Student: What is the target, and where does the binder sit on it?

Tutor: It is a carrier domain-containing protein from Gammaproteobacteria. The site is a mostly helical surface with adjoining loops, where hydrophobic side chains lie among acidic ones.

Student: Here is the target: MTISSTTKEFILSCLEKVGVDNRKLAAIAQGADIYGPEGLLDSIHLVGFIAEMGEWMEARTEVSGSFFDILDGDLFENFKNINQIESLLSRRFSDVSFSS

And here is the starting minibinder, 86 residues long: NPKRLSKKEQKEFKERVKSYLSSAANVFRQYVEKNPGDEEAAIEFGIFMILLAVRLIIRLIARYAPDNPQQGIDLTKEAVAEFLAQ

Computed backbone of the complex, before any changes:
């Protein structure tokens, strides 16, 4: 199933907020790895990116810890590239709009 | 003008911190269960989860106590101590 381009825009916005430059953002938008052996982010930037997403999502709900509910032991695999992140978000938050 | 958190806000803050720590521990446990026998990877994942929890706590301090971050730090220390004692 095709995942919304709005979800990709949300992901790229969070990456931009943590300091990922425009060349890396463009590559990620085209499917380049975010994390892993060929990933464009190191662990520190990935932590910041995940935290940025978590804060945005928790601001839309009052449920404590709800962001951590989407994380599991496959975290690095789920955050490998933009399509994997979209898939993760779709599975956990199918009824949430990611538009700002 | 530093504003002190109400008793209710202090309780909410500490419960949110403990929730982050508990959730991070649970995700780490899941990783170890799915990747048995790779101690180096488990250590790296554990460090990642600690950094993530710390980053979220720092943002929580900024949200609850923007003008009095020391109170946020002190409450975090209390929450961590309570978490580790259980």
């Amino acid at each position: 199933m095709t995942i919304s381009s709005t979800t990709k825009e949300f992901i790229l916005s969070c990456l931009e907020k943590v300091g990922v430059d425009n060349r890396k953002l463009a590559a990620i938008a085209q499917g380049a790895d975010i994390y892993g052996p060929e990933g464009l982010l190191d662990s520190i930037h990935l932590v910041g990116f995940i935290a940025e997403m978590g804060e945005w999502m928790e601001a839309r709900t009052e449920v404590s810890g709800s962001f951590f509910d989407i994380l599991d032991g496959d975290l690095f695999e789920n955050f490998k590239n933009i399509n994997q992140i979209e898939s993760l978000l779709s599975r956990r938050f199918s009824d949430v709009s990611f538009s700002s | 003008n530093p504003k002190r958190l109400s008793k209710k806000e202090q309780k909410e803050f500490k419960e949110r911190v403990k929730s982050y720590l508990s959730s991070a521990a649970n995700v780490f446990r899941q990783y170890v269960e799915k990747n048995p026998g790779d101690e180096e990877a488990a250590i790296e994942f554990g460090i990642f989860m600690i950094l993530l929890a710390v980053r979220l706590i720092i943002r929580l301090i900024a949200r609850y106590a923007p003008d009095n971050p020391q109170q946020g730090i002190d409450l975090t220390k209390e929450a961590v101590a309570e978490f580790l004692a259980q």

Tutor: That is our first baseline, and any mutant that improves on the baseline replaces it. Every structure and binding change here comes from computation on predicted interfaces, not from measurement.

Student: Is predicted binding better after changing binder Ser19 to Tyr, or not?

Tutor: Not better; about the same. Ser19, in the first helix, has no steady target contact. Tyr reaches target Phe68, and binder Phe48 picks up target Ser43, but the added contacts bring no clear benefit. Ser stays.

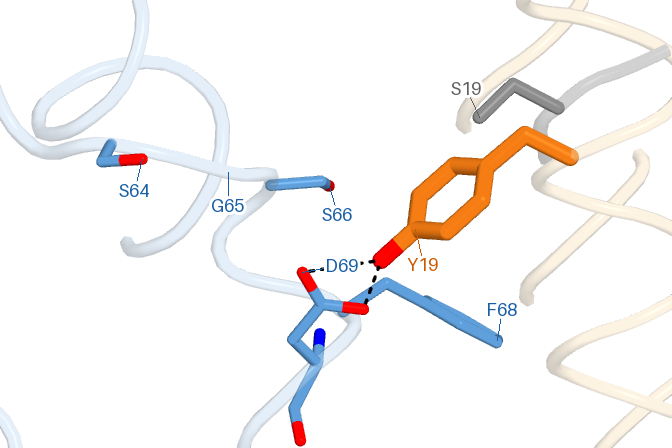
Ser19 to Tyr near target Phe68 and Asp69, with the old side chain gray, the new one orange and target residues blue. Each close-up shows one of several predicted models, with close polar atoms joined by dashes; the description keeps to bonds found in a majority of the models.

Student: True or false: Leu51 to His would boost affinity.

Tutor: False; predicted affinity stays level. Either side chain, in the second helix, rests against target Val47, which suggests this contact tolerates some polarity. We keep Leu.

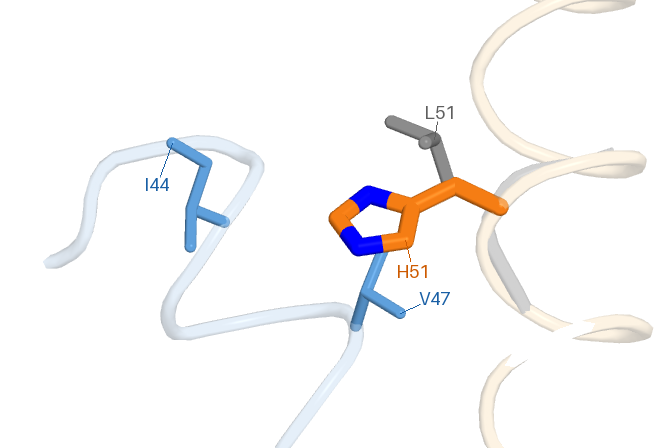
Leu51 to His, with target Ile44 and Val47.

Student: Tell me what Phe48 to Tyr does to affinity.

Tutor: It lowers predicted affinity sharply. Phe48, in the second helix, nestles among target Leu46, Val47, Ile50, Leu75 and Phe76. The mutant cannot be placed reliably, so its contacts are unknown. The added hydroxyl is plausibly too bulky or too polar for that greasy pocket.

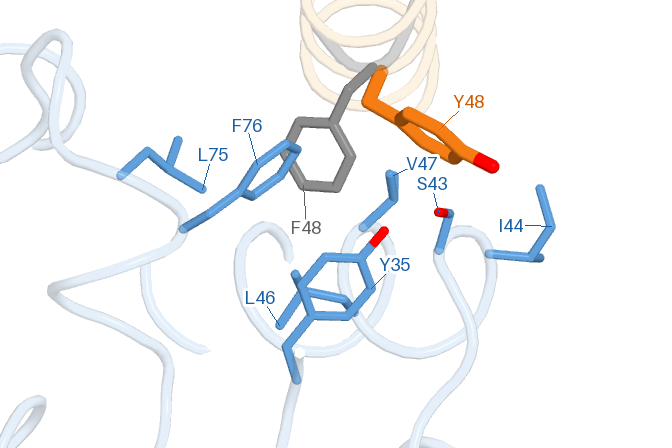
Phe48 to Tyr laid onto the baseline pose, with target Leu46, Val47, Leu75 and Phe76.

Student: Relative to the baseline, is the Leu52 to Val mutant tighter or looser?

Tutor: Looser, by prediction. From the second helix, Leu52 touches target Val47, Ile50, Ala51 and Phe68. Val loses Ala51, although binder Arg55 gains target Gly48. The shorter side chain probably fills this hydrophobic space less well.

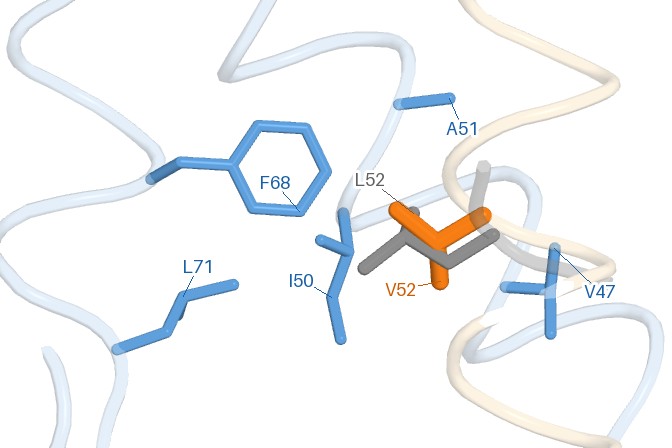
Leu52 to Val, with target Val47, Ile50, Ala51 and Phe68.

Student: Should I prioritize Phe48 to Met when choosing binders to make?

Tutor: No, deprioritize it; predicted binding falls. Met keeps target Val47 and Phe76 and adds Ser43, but gives up Leu46, Ile50 and Leu75. Binder Tyr31, Met49 and Leu51 also lose contacts. A flexible chain seems a poor substitute for the broad ring, even though both are hydrophobic.

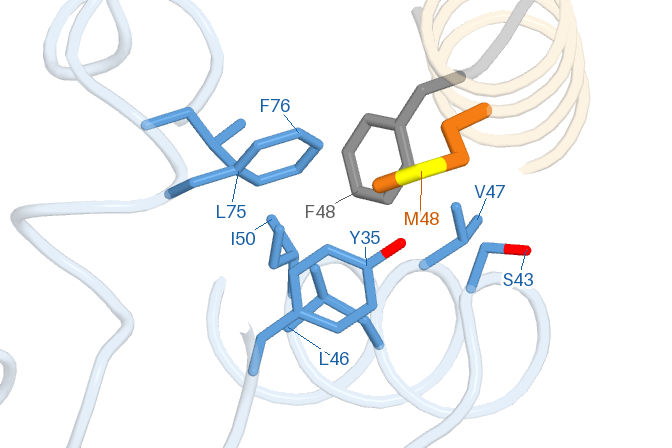
Phe48 to Met, with target Ser43, Leu46, Val47, Ile50, Leu75 and Phe76.

Student: Up, down, or flat: binding after binder Gln71 to Glu?

Tutor: Flat, as computed. Neither side chain makes steady contact with the target from this third-helix position, so the new charge probably has little to act on. Gln stays.

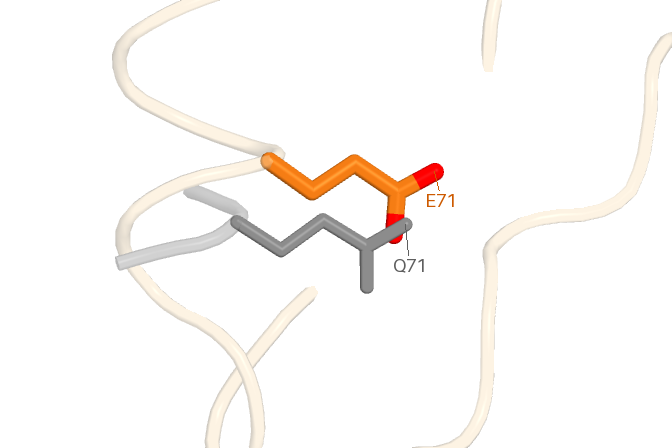
Binder Gln71 to Glu, with no target residue near enough to draw.

Student: Is binding better after Arg55 to Leu, or not?

Tutor: Not better; the prediction is essentially unchanged. Arg55, in the second helix, lies against target Val47 and Ala51, and so does Leu. Arginine's hydrocarbon stem presumably does what Leu can also do. The baseline stands.

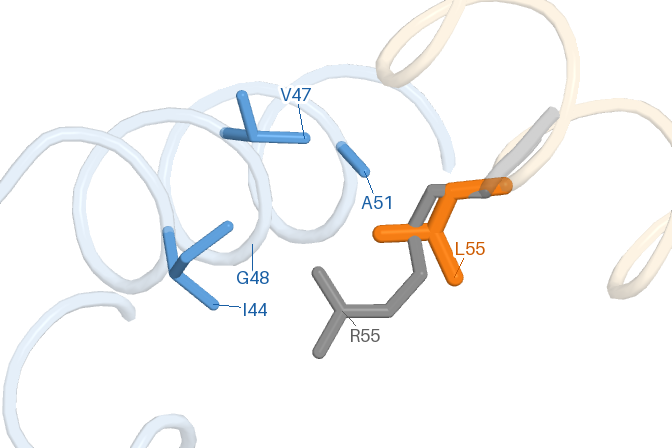
Arg55 to Leu, with target Val47 and Ala51.

Student: True or false: Ser23 to Phe would boost affinity.

Tutor: False; modelled affinity goes down. Ser23, in the first helix, touches target Phe68. Phe reaches Leu71 too, but binder Met49 and Leu52 lose target Phe68, and binder Leu51 loses target Val47. The rigid ring may disturb the surrounding fit.

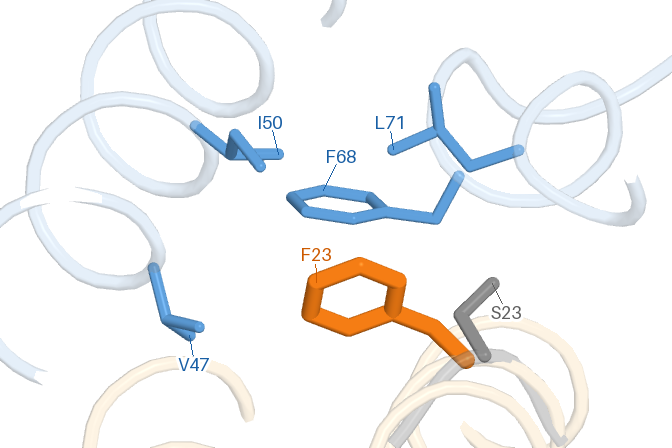
Ser23 to Phe, with the old binder laid onto the new pose, near target Phe68 and Leu71.

Student: Tell me what Val27 to Tyr does to affinity.

Tutor: It lowers it greatly, in the prediction. Val27, in the first helix, sits against target Leu71 and Asp72. With Tyr, no trustworthy arrangement of the complex emerges. My inference is that there is too little room for so large a side chain.

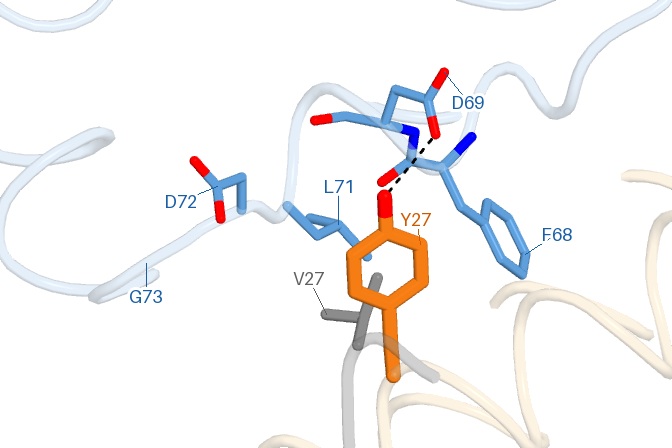
Val27 to Tyr, with target Leu71, Asp72 and Gly73.

Student: Against the baseline, is the Ser23 to Met mutant tighter or looser?

Tutor: It is predicted to be much tighter, and becomes the baseline. Met touches target Phe68, as Ser does. Binder Phe48 gains target Ser43, while binder Tyr31, Met49 and Leu51 lose contacts, so the contacts alone don't explain the gain. Met may cover Phe68 more fully than Ser while bending to fit where Phe cannot.

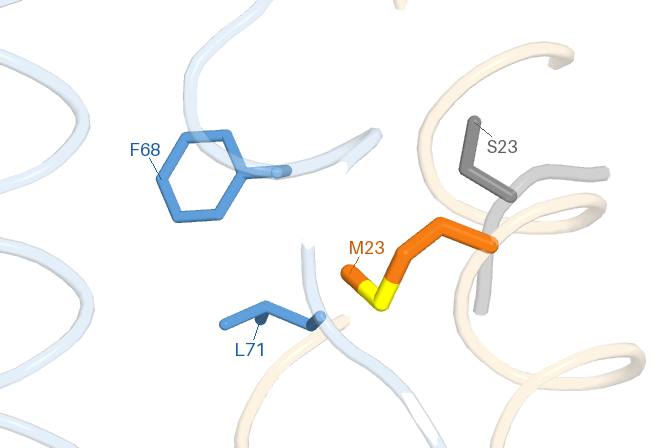
Ser23 to Met, with target Phe68 and Leu71.

Student: With Met23 in place, should I prioritize Ser19 to Tyr?

Tutor: Yes; predicted binding rises, and Tyr19 is carried forward. Where Ser has no steady partner, Tyr lies against target Gly65, Phe68 and Asp69. It hydrogen bonds to the backbones of Gly65 and Asp69 and to the Asp69 side chain. The same change is neutral alongside Ser23, so Met23 may help the ring settle where it can make those bonds.

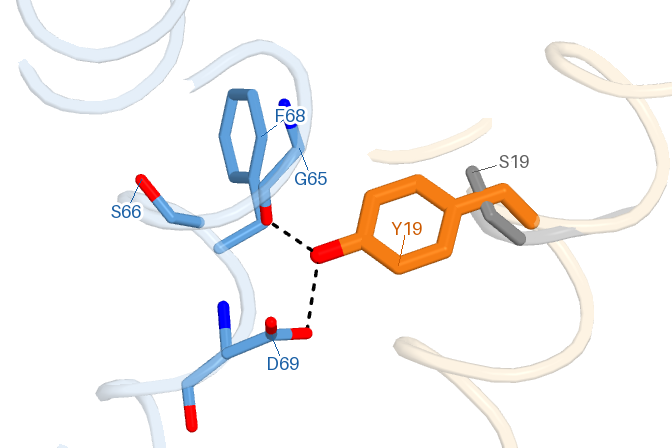
Ser19 to Tyr, with target Gly65, Ser66, Phe68 and Asp69.

Student: Up, down, or flat: binding after Glu44 to Phe?

Tutor: Flat, by prediction. Glu44, in the second helix, makes no lasting contact, whereas Phe meets target Phe76. That contact may be too peripheral to matter, and Glu stays.

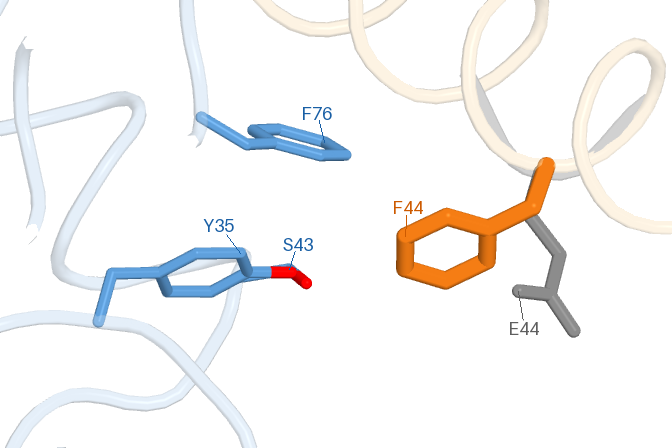
Glu44 to Phe, with target Tyr35, Ser43 and Phe76.

Student: Is binding better after Lys34 to Thr, or not?

Tutor: Not better; computed binding is about the same. Lys34, in the first helix, forms a salt bridge with target Asp74. Thr loses it, and binder Tyr20 loses its hydrogen bond to target Glu58. Water competes for such polar partners, which may make them cheap to lose. We keep Lys.

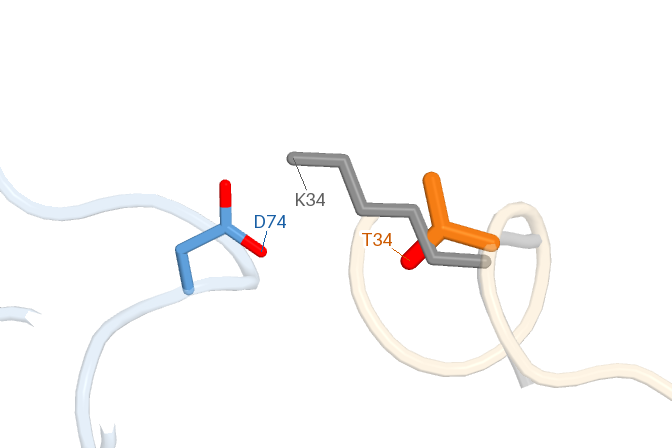
Lys34 to Thr, with target Asp74.

Student: True or false: Phe48 to Trp would boost affinity.

Tutor: False; expected affinity drops steeply. Trp keeps target Ser43, Leu46 and Phe76, reaches Tyr35 and hydrogen bonds to Ser43, but loses Val47, Ile50 and Leu75. The larger ring apparently cannot sit in the pocket as Phe does.

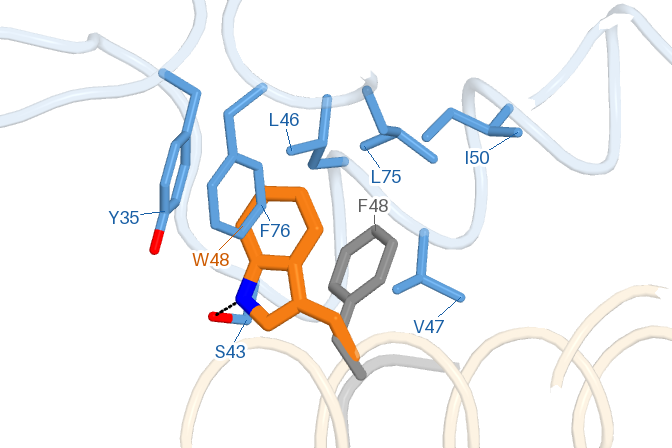
Phe48 to Trp, with target Tyr35, Ser43, Val47, Ile50 and Leu75.

Student: Tell me what Tyr19 to Leu does to affinity.

Tutor: It lowers predicted affinity. Leu has no steady contact, so tyrosine's packing and hydrogen bonds around target Gly65, Phe68 and Asp69 vanish. Binder Leu52 and Leu56 also lose target Ala51 and Glu55, respectively. The position seems to need tyrosine's reach, its hydroxyl, or both.

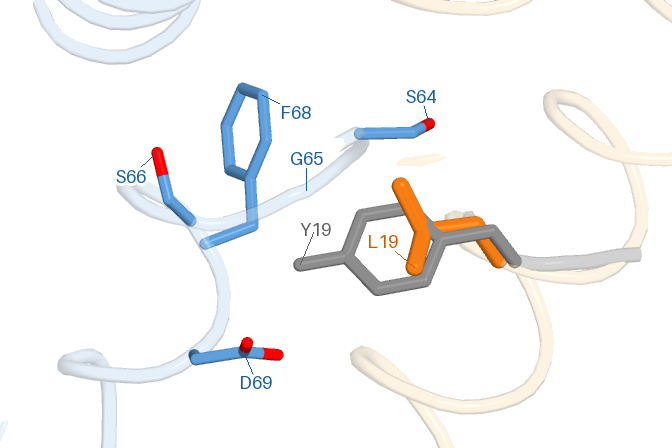
Tyr19 to Leu, with target Gly65, Phe68 and Asp69.

Student: Relative to the baseline, is the Arg55 to Glu mutant tighter or looser?

Tutor: Tighter, as modelled, so Glu joins the baseline. Both side chains touch target Val47. Binder Met23 gains target Leu71 and binder Arg59 gains target Ala51, while binder Leu52 and Leu56 lose target Ala51 and Glu55. These shifts give no clear explanation. Since Leu here is neutral on the starting design, the negative charge may matter, perhaps by steadying binder Arg59 one turn away.

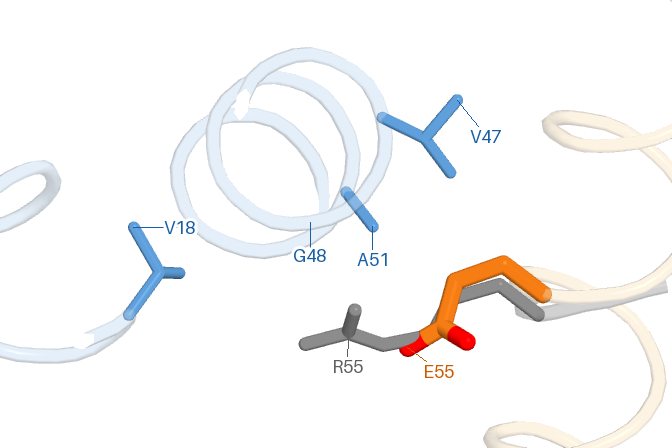
Binder Arg55 to Glu, with target Val47, Gly48 and Ala51.

Student: Should I prioritize Leu52 to Glu?

Tutor: No; predicted binding falls a long way. Leu52 rests on target Val47 and Ile50, and the mutant has no dependable pose. Burying a charge against those hydrophobic residues is probably costly.

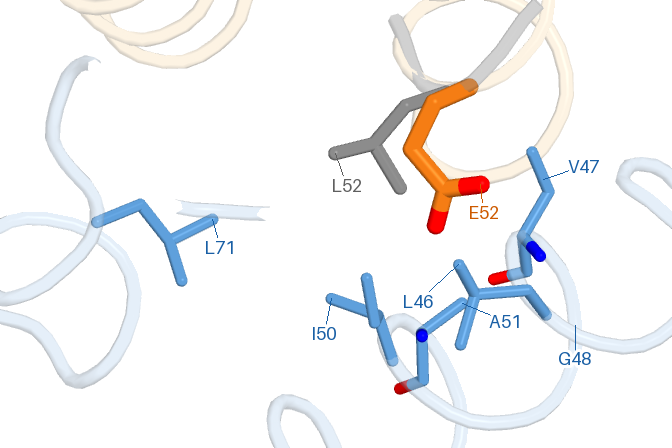
Binder Leu52 to Glu laid onto the baseline pose, with target Val47, Ile50 and Ala51.

Student: Up, down, or flat: binding after Gln30 to Asn?

Tutor: Flat in the prediction, so Gln stays. From the first helix, both amides hydrogen bond to the backbone of target Gly73, which may be why they are interchangeable. Packing moves from target Asp72 to Gly73, binder Phe45 also gains Gly73, and binder Met23 loses target Leu71.

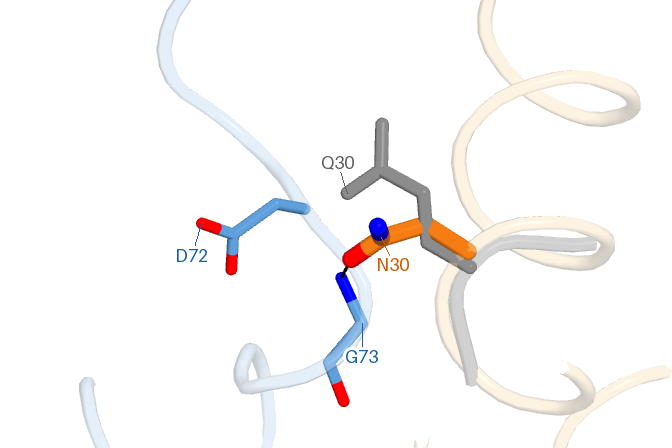
Gln30 to Asn, with target Asp72 and Gly73.

Student: Which design comes out best overall?

Tutor: The one carrying Ser19 to Tyr, Ser23 to Met and Arg55 to Glu. Its interface is modelled with confidence, and it is predicted to bind far better than the start. Its sequence is: NPKRLSKKEQKEFKERVKYYLSMAANVFRQYVEKNPGDEEAAIEFGIFMILLAVELIIRLIARYAPDNPQQGIDLTKEAVAEFLAQ

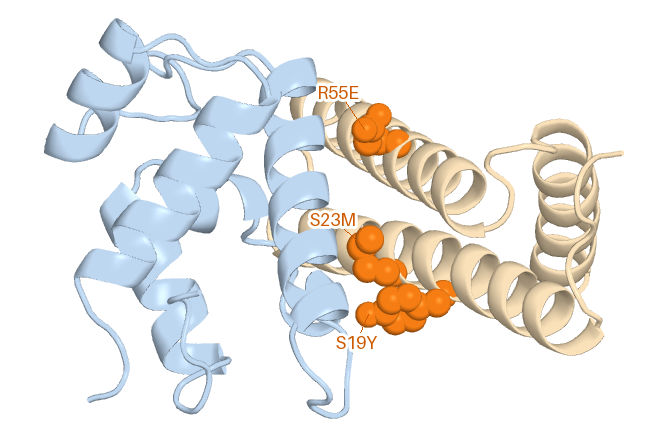
The whole final complex, with the target pale blue, the binder pale orange and side chains that differ from the start as orange spheres.

Student: So what does this target want from a binder?

Tutor: The predictions favor a closely fitted hydrophobic center. That means binder Phe48 in the pocket lined by target Leu46, Val47, Ile50, Leu75 and Phe76, binder Leu52 beside it, and compact Val27 against target Leu71. Around target Phe68, they favor flexible Met23 and, in its company, Tyr19, which in the final design hydrogen bonds to target Ser66 and Asp69. Glu is preferred at binder position 55, for uncertain reasons.

Binder Arg16, Arg59 and Arg63 form salt bridges with target glutamates, though no mutant tests their worth, and binder positions 30, 34, 44 and 51 tolerate the changes tried. The predictions argue against Tyr, Trp or Met at binder position 48, a shorter or acidic side chain at 52, Leu in place of Tyr19, and bulky rings at 23 or 27.